# Design review: a minibinder for a DUF1844 domain-containing protein

The target is a DUF1844 domain-containing protein from the PVC group.

Target sequence: MDGEGKLKQSGSDLDKEHNGTDKFTQKKISKIPEASFSLFASSLVTQALISLGEVENPFLKTKEQNLDQAKFMIDTLQIIKDKTSGNLTDDETKLLETALYDLRMGYVEKTK

Starting binder sequence: SDEEIDRAREMNEGWYKAFMAVLERLKRRVRASGLSEDAKRRIEKFIDEFMEYHAIMRDIVREKLRQLAAAR

Folding the sequences together gives this model.
């Protein structure tokens, strides 16, 4: 994949302050994969695991548990799965189902 | 200020660590699943792309913070 061909860096009005995006940043941006549903969903999974205390909270630098927030994030992910039903690839569906199963097992373990 | 830059550095590294830990965990769950080997391979490739995305974003932010510190 030619990442430089996908990045439309130009002298647009977004670049009015010349060199607003340096060469290092331009090179890195050209390598970024396209946005995807699974990338978005992984951010929600991350927030859920932080809330379950399974992953270190970046703000607190510790593993802390907020089960109400974890349930909210898991429920949100389920709503997204339901709303996208019929519009996901098989692989996206399988990944989301695997993630939700893992999160729910973790939630049940933390609430018992 | 120098304190704000240091805090932003720590936040950038902390979020990167969190995303990578989650993506590694998801890879383990996919590998241990009953999915076909072809599905595992395809899904692990997607996860590797997500890891690359987060590495790129971590590097971009890290460089911007270095530039801000140097401009002081």
């Amino acid at each position: 994949m030619d990442g430089e061909g996908k990045l439309k860096q130009s002298g647009s009005d977004l670049d009015k302050e010349h060199n607003g995006t340096d060469k290092f940043t331009q090179k890195k941006i050209s390598k970024i994969p396209e946005a995807s549903f699974s990338l978005f969903a992984s951010s929600l999974v991350t927030q859920a695991l932080i809330s379950l205390g399974e992953v270190e909270n970046p703000f607190l630098k510790t593993k802390e548990q907020n089960l109400d927030q974890a349930k909210f994030m898991i429920d949100t992910l389920q709503i997204i799965k339901d709303k996208t039903s019929g519009n996901l690839t098989d692989d996206e569906t399988k990944l989301l189902e695997t993630a939700l199963y893992d999160l729910r097992m973790g939630y049940v373990e933390k609430t018992k | 200020s120098d304190e704000e830059i240091d805090r932003a550095r720590e936040m950038n590294e902390g979020w990167y660590k969190a995303f990578m830990a989650v993506l590694e965990r998801l890879k383990r769950r996919v590998r241990a699943s009953g999915l076909s080997e072809d599905a595992k391979r395809r899904i692990e490739k997607f996860i590797d792309e997500f890891m690359e995305y987060h590495a790129i974003m971590r590097d971009i932010v890290r460089e911007k913070l270095r530039q801000l510190a140097a401009a002081r």

All structures here are computed, and each effect on binding is a judgment drawn from a predicted interface, not a measurement.

## The second helix and the loop leading into it

The modeled complex suggests that changing binder phenylalanine 50 to isoleucine tightens binding relative to the starting design. Phe50, in the second helix, lies against target Ser38 and Leu39, while Ile50 keeps only Ser38. Nearby, binder Phe46 replaces Ile43 against target Leu95, and binder Tyr53 leaves target Ile32. The smaller side chain may let its neighbors settle better, though the contacts show no obvious net gain. This variant becomes the template, the design on which the next step builds.

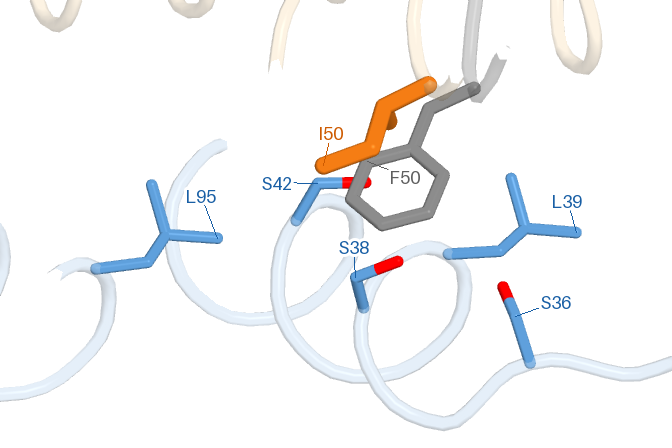
Phenylalanine 50 to isoleucine, with the old side chain in gray, the new one in orange, and target residues including Ser38, Leu39 and Leu95 in blue. The close-ups each come from a single predicted structure, whose polar contacts are dashed; some don't hold up in repeat predictions, and the text doesn't count them.

The leucine 35 to phenylalanine mutant looks like an improvement in the prediction. Both side chains reach from the binder's loop to target Lys94, but the pose shifts and binder Ile43 regains target Leu95. A flat ring plausibly offers more surface to the lysine's hydrocarbon stem. Phe35 joins Ile50 in the template.

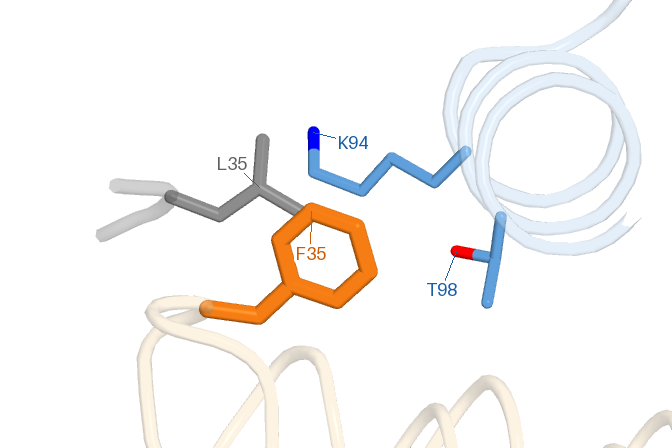
Leucine 35 to phenylalanine, beside target Lys94 and Thr98.

## The margins of the interface

On this prediction, changing arginine 58 to leucine would leave binding about the same. Neither residue holds a steady contact with the target from this second-helix position, which may be why removing the charge matters little even though the pose moves. The template keeps Arg58.

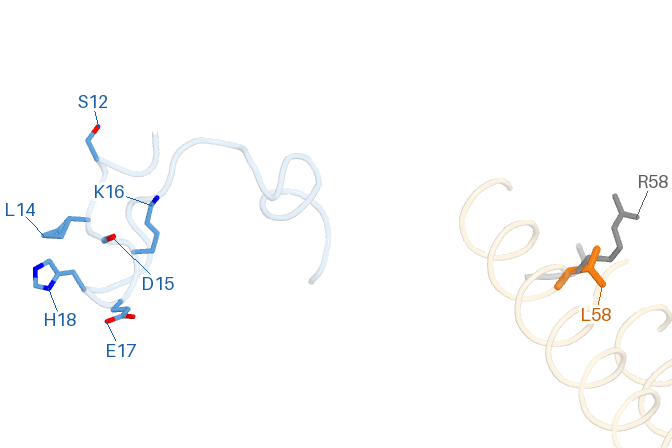
Arginine 58 to leucine, with target Ser12 and Leu14 through His18.

For the binder in complex with the target, asparagine 12 to alanine is computed to be roughly affinity-neutral. This first-helix position has no consistent target partner before or after. The binder repositions and its Ile60 meets target Ile32, with no evident benefit, so the substitution is not kept.

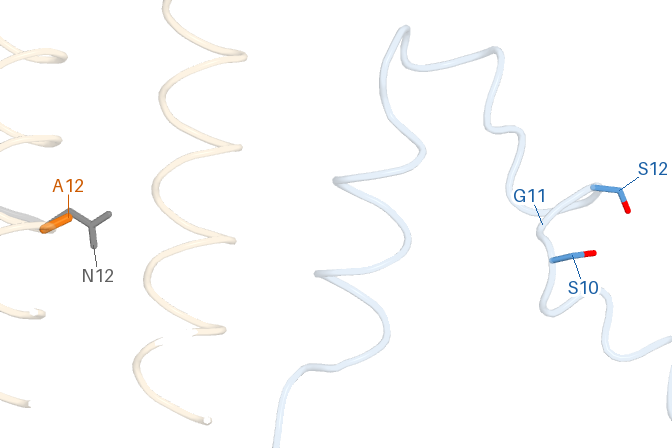
Asparagine 12 to alanine, near target Ser10, Gly11 and Ser12.

## Along the first helix

With valine 22 changed to asparagine, the predicted association seems to deteriorate sharply. Val22 nestles against Val45, Thr46 and Leu49 on a target helix, whereas the variant cannot be placed on the target with confidence. A polar amide on this largely nonpolar patch would probably give up water without finding enough hydrogen bonds in return. Val22 stays.

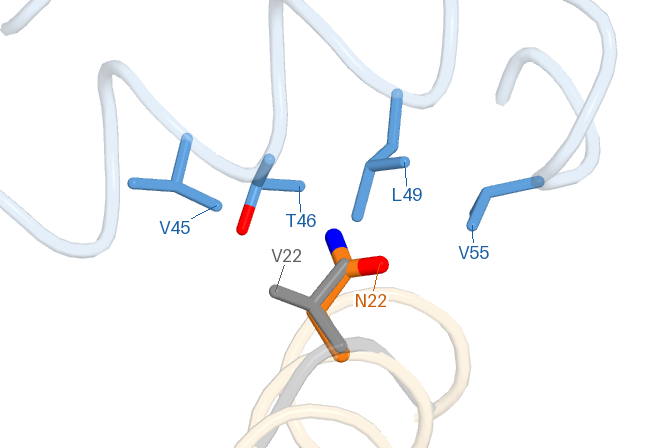
Valine 22 to asparagine, laid onto the template's pose, with target Val45, Thr46, Leu49 and Val55.

Modeling suggests that changing leucine 26 to lysine greatly loosens binding. Leu26, a turn along from binder Val22, rests on target Leu95 and Ala99, and with lysine no reliable binding arrangement emerges. The likely cost is burying a positive charge among hydrophobic side chains. The template is unchanged.

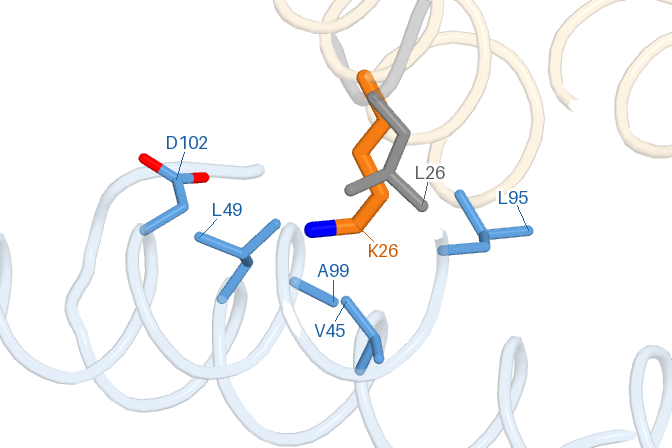
Leucine 26 to lysine, laid onto the template's pose, among target Val45, Leu95, Ala99 and Asp102.

The asparagine 12 to phenylalanine mutant looks like a large setback in the prediction. Asn12 has no steady target contact to lose, yet the variant's placement becomes uncertain, so the contacts do not explain the result. Since alanine is tolerated here, the ring's bulk is a likelier cause than the missing amide. Asn12 remains.

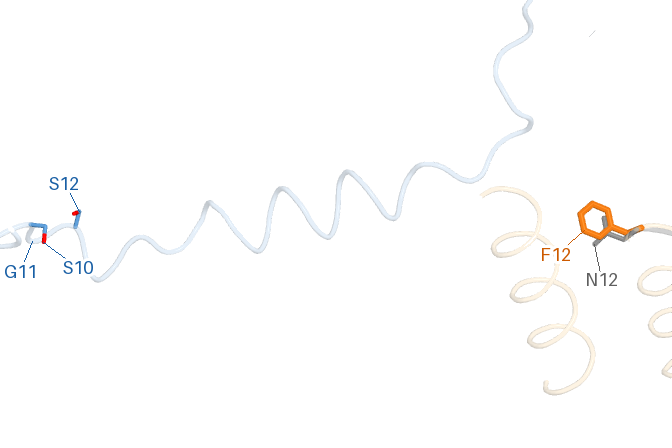
Asparagine 12 to phenylalanine, near target Ser10, Gly11 and Ser12.

## The target-facing side of the second helix and loop

On this prediction, changing phenylalanine 46 to glutamate would make binding much stronger. Phe46, in the second helix, presses against target Asp91, Glu92 and Leu95, a rather acidic setting for a nonpolar ring. Glu46 instead lies against target Ser38 and hydrogen bonds to it. The pose shifts, bringing binder Ile56 onto target Lys31 and binder Ile60 onto target Lys28. The hydrogen bond and the new seating apparently outweigh any repulsion from nearby target Glu92. Glu46 enters the template alongside Phe35 and Ile50.

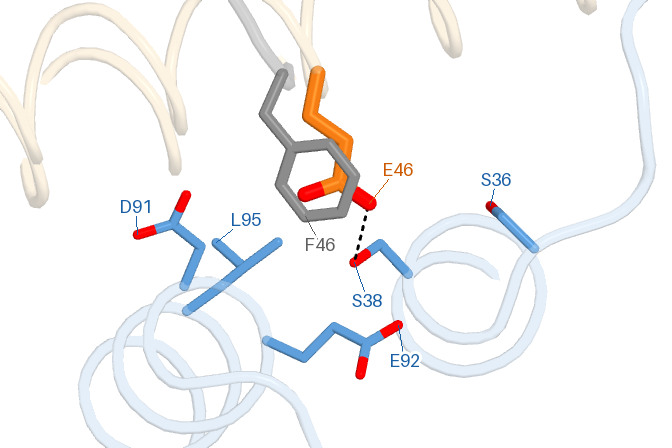
Phenylalanine 46 to glutamate, with target Ser38, Asp91, Glu92 and Leu95.

The aspartate 59 to glutamate variant is expected to be about neutral for affinity. Asp59, farther along the second helix, touches target Phe24 and Lys28, while the longer glutamate finds no lasting partner. Those contacts therefore seem to contribute little. The template keeps Asp59.

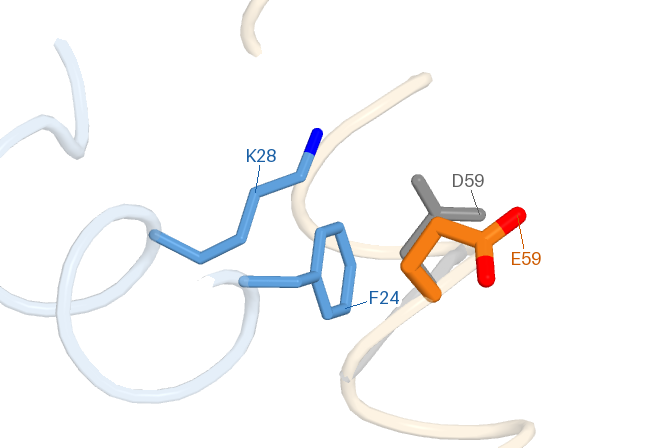
Aspartate 59 to glutamate, beside target Phe24 and Lys28.

With isoleucine 60 changed to leucine, the modeled association seems to hold. Ile60 leans on target Lys28, whereas its differently branched isomer only grazes target Ile32. A close fit appears unnecessary at this end of the helix, and Ile60 stays.

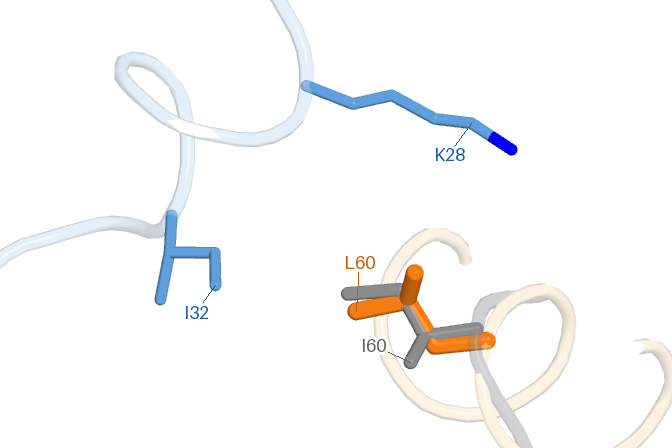
Isoleucine 60 to leucine, with target Lys28 and Ile32.

The modeled complex suggests that isoleucine 43 to leucine makes no real difference to binding. Either residue sits against target Asp91, Lys94 and Leu95, so the two hydrophobic shapes seem interchangeable. Elsewhere, binder Val22 picks up target Val55 and binder Leu26 picks up target Thr98, while binder Phe19 leaves target Ser43 and binder Glu46 moves away from target Glu92. This step is not carried forward.

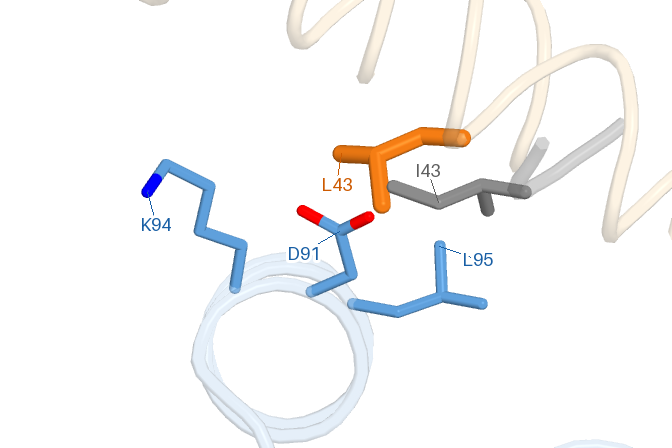
Isoleucine 43 to leucine, against target Asp91, Lys94 and Leu95.

The phenylalanine 35 to tyrosine mutant looks like a wash in the model. The loop's ring stays on target Lys94, and the tyrosine adds hydrogen bonds to that residue's backbone and to target Thr98. These may only repay the cost of taking the hydroxyl out of water, and binder Ile56 and Ile60 also lose target Lys28. Phe35 is retained.

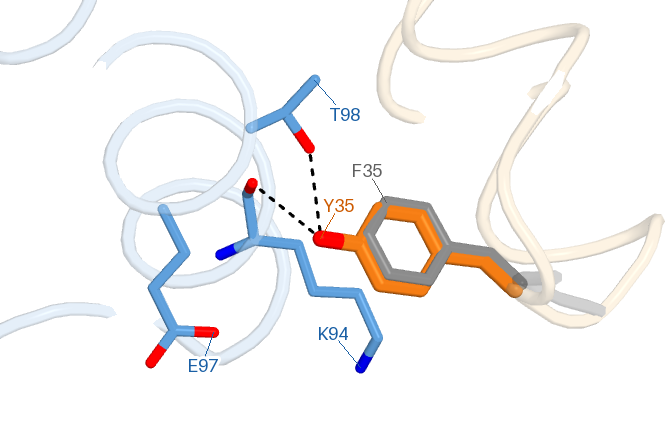
Phenylalanine 35 to tyrosine, with target Lys94, Glu97 and Thr98.

On this prediction, alanine 39 to glutamate would make binding little different. Ala39, early in the second helix, touches target Lys94. Glutamate keeps that contact and adds a salt bridge to the lysine, but it also approaches target Asp90, so attraction and repulsion may cancel. Binder Ile56 and Ile60 again part from target Lys28. The template keeps Ala39.

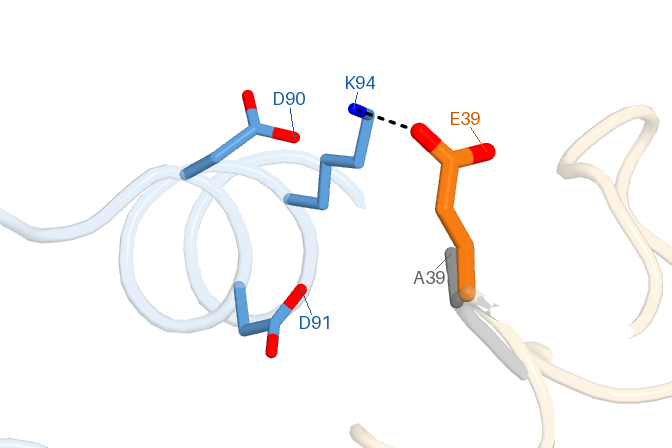
Alanine 39 to glutamate, near target Asp90, Asp91 and Lys94.

In the computed complex, isoleucine 60 to tyrosine is an essentially affinity-neutral substitution. The ring rests on target Lys28, as isoleucine does, and its extra size brings no new partner. Together with the leucine result, this points to a permissive position. The template stands.

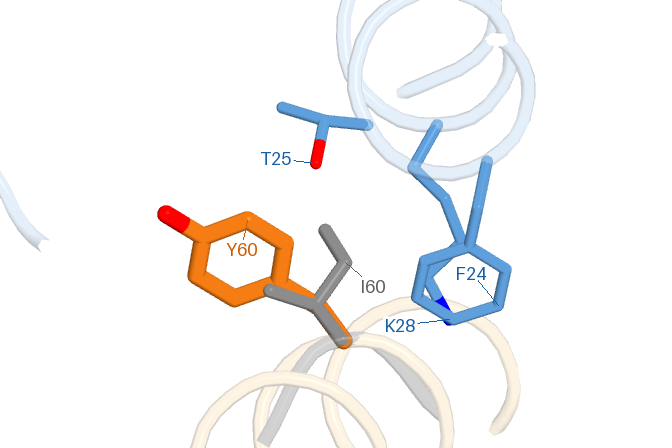
Isoleucine 60 to tyrosine, with the old binder laid onto the new pose beside target Phe24, Thr25 and Lys28.

With alanine 39 changed to isoleucine, the predicted association seems steady. The larger side chain still meets only target Lys94, while binder Ile43 loses that lysine and binder Ile56 loses target Lys28. Added bulk seems to redistribute the packing without improving it, and Ala39 remains.

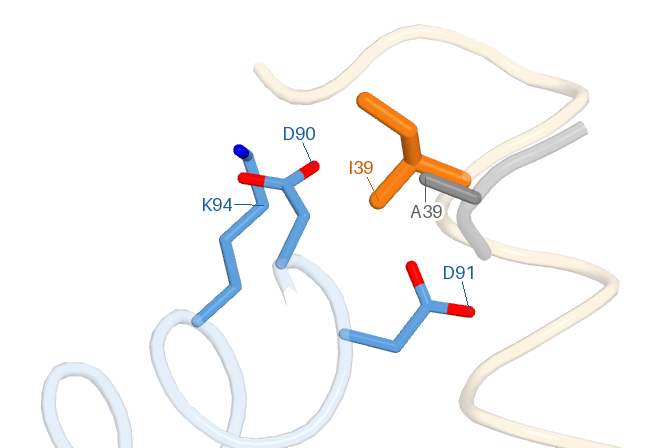
Alanine 39 to isoleucine, near target Asp90, Asp91 and Lys94.

The modeled complex suggests that changing tyrosine 53 to proline loosens binding severely. Tyr53 spans target Ile32 and Pro33 in a loop and Leu39 in a helix, and proline keeps only Pro33. The first helix is disturbed too: binder Trp15 trades target Pro58 for Thr46 and Gln47, binder Phe19 trades target Thr46 for Leu39, and binder Glu10 loses a backbone hydrogen bond to target Lys61. Proline removes the ring and also lacks the amide hydrogen a helix relies on, and this step cannot separate those effects. Tyr53 stays.

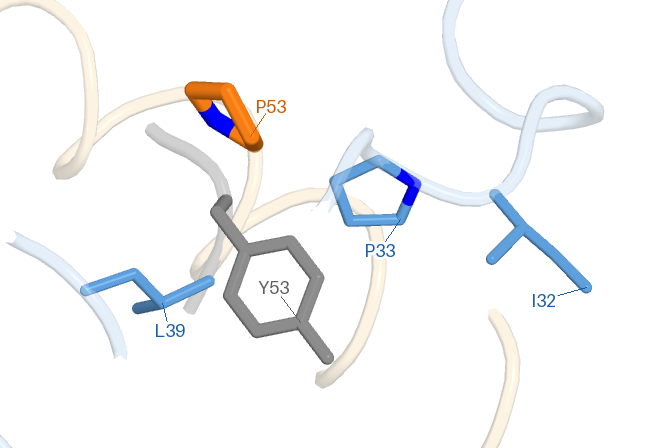
Tyrosine 53 to proline, with target Ile32, Pro33 and Leu39.

## Where the first helix meets the target's loop

The arginine 25 to leucine mutant looks like a step backward for predicted binding. Arg25 lies along target Leu49 and forms salt bridges with target Glu54 and Asp102. Leucine, shorter and uncharged, merely brushes Leu49 and Asp102, which suggests that this site rewards reach and positive charge. Arg25 is kept.

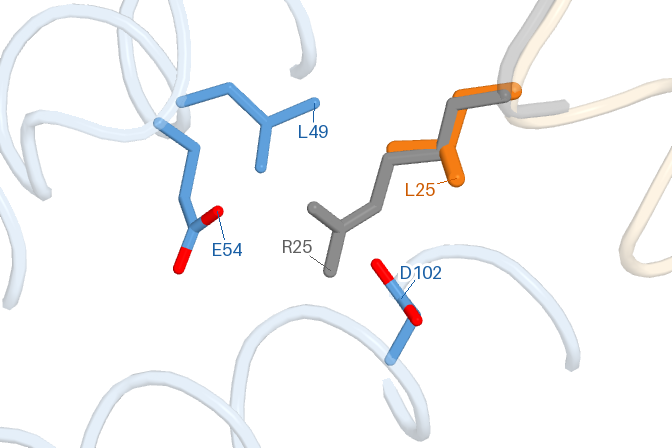
Arginine 25 to leucine, among target Leu49, Glu54 and Asp102.

On this prediction, tryptophan 15 to leucine would make binding weaker. The broad indole covers target Ile50, Pro58 and Phe59, whereas leucine reaches only Pro58. Binder Ile56 and Ile60 also slip off target Lys28. Leucine is nonpolar but probably too small to cover this patch, and the template keeps Trp15.

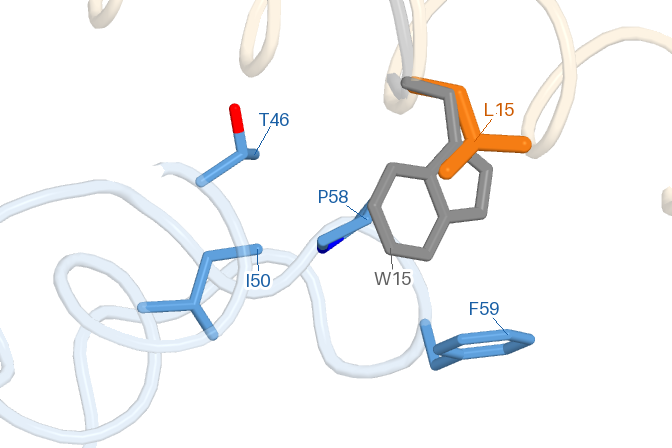
Tryptophan 15 to leucine, with target Thr46, Ile50, Pro58 and Phe59.

## The interface as a whole

The best design in the series combines phenylalanine 50 to isoleucine, leucine 35 to phenylalanine and phenylalanine 46 to glutamate. It is predicted to bind far better than the starting design, with a confidently modeled interface.

Final binder sequence: SDEEIDRAREMNEGWYKAFMAVLERLKRRVRASGFSEDAKRRIEKEIDEIMEYHAIMRDIVREKLRQLAAAR

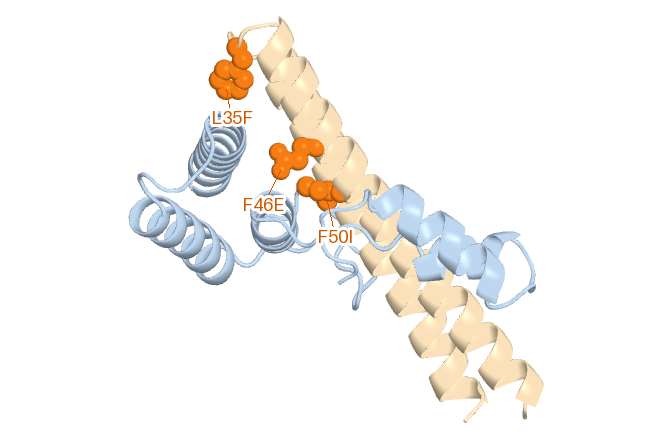
The final complex, with the target in pale blue, the binder in pale orange and the side chains that differ from the start as orange spheres.

On the binder's first helix, the predictions favor a large aromatic at position 15 for target Ile50, Pro58 and Phe59, and aliphatic residues at 22 and 26 for the surface around target Val45, Leu49, Leu95 and Ala99. They also favor a long, positive side chain at 25 between target Glu54 and Asp102. Binder Met11, Phe19 and Arg29 contact this face as well but are untested.

On the loop and second helix, they favor an aromatic ring at 35 against target Lys94, glutamate at 46 within hydrogen-bonding reach of target Ser38, isoleucine over phenylalanine at 50, and tyrosine kept at 53. Binder positions 39, 43, 58, 59 and 60 accept the substitutions tried without benefit, and an extra hydrogen bond or salt bridge near target Lys94 brings no predicted gain. The changes to avoid, on these predictions, are polar or charged residues at 22 and 26, leucine at 15 or 25, a bulky ring at 12 and proline at 53.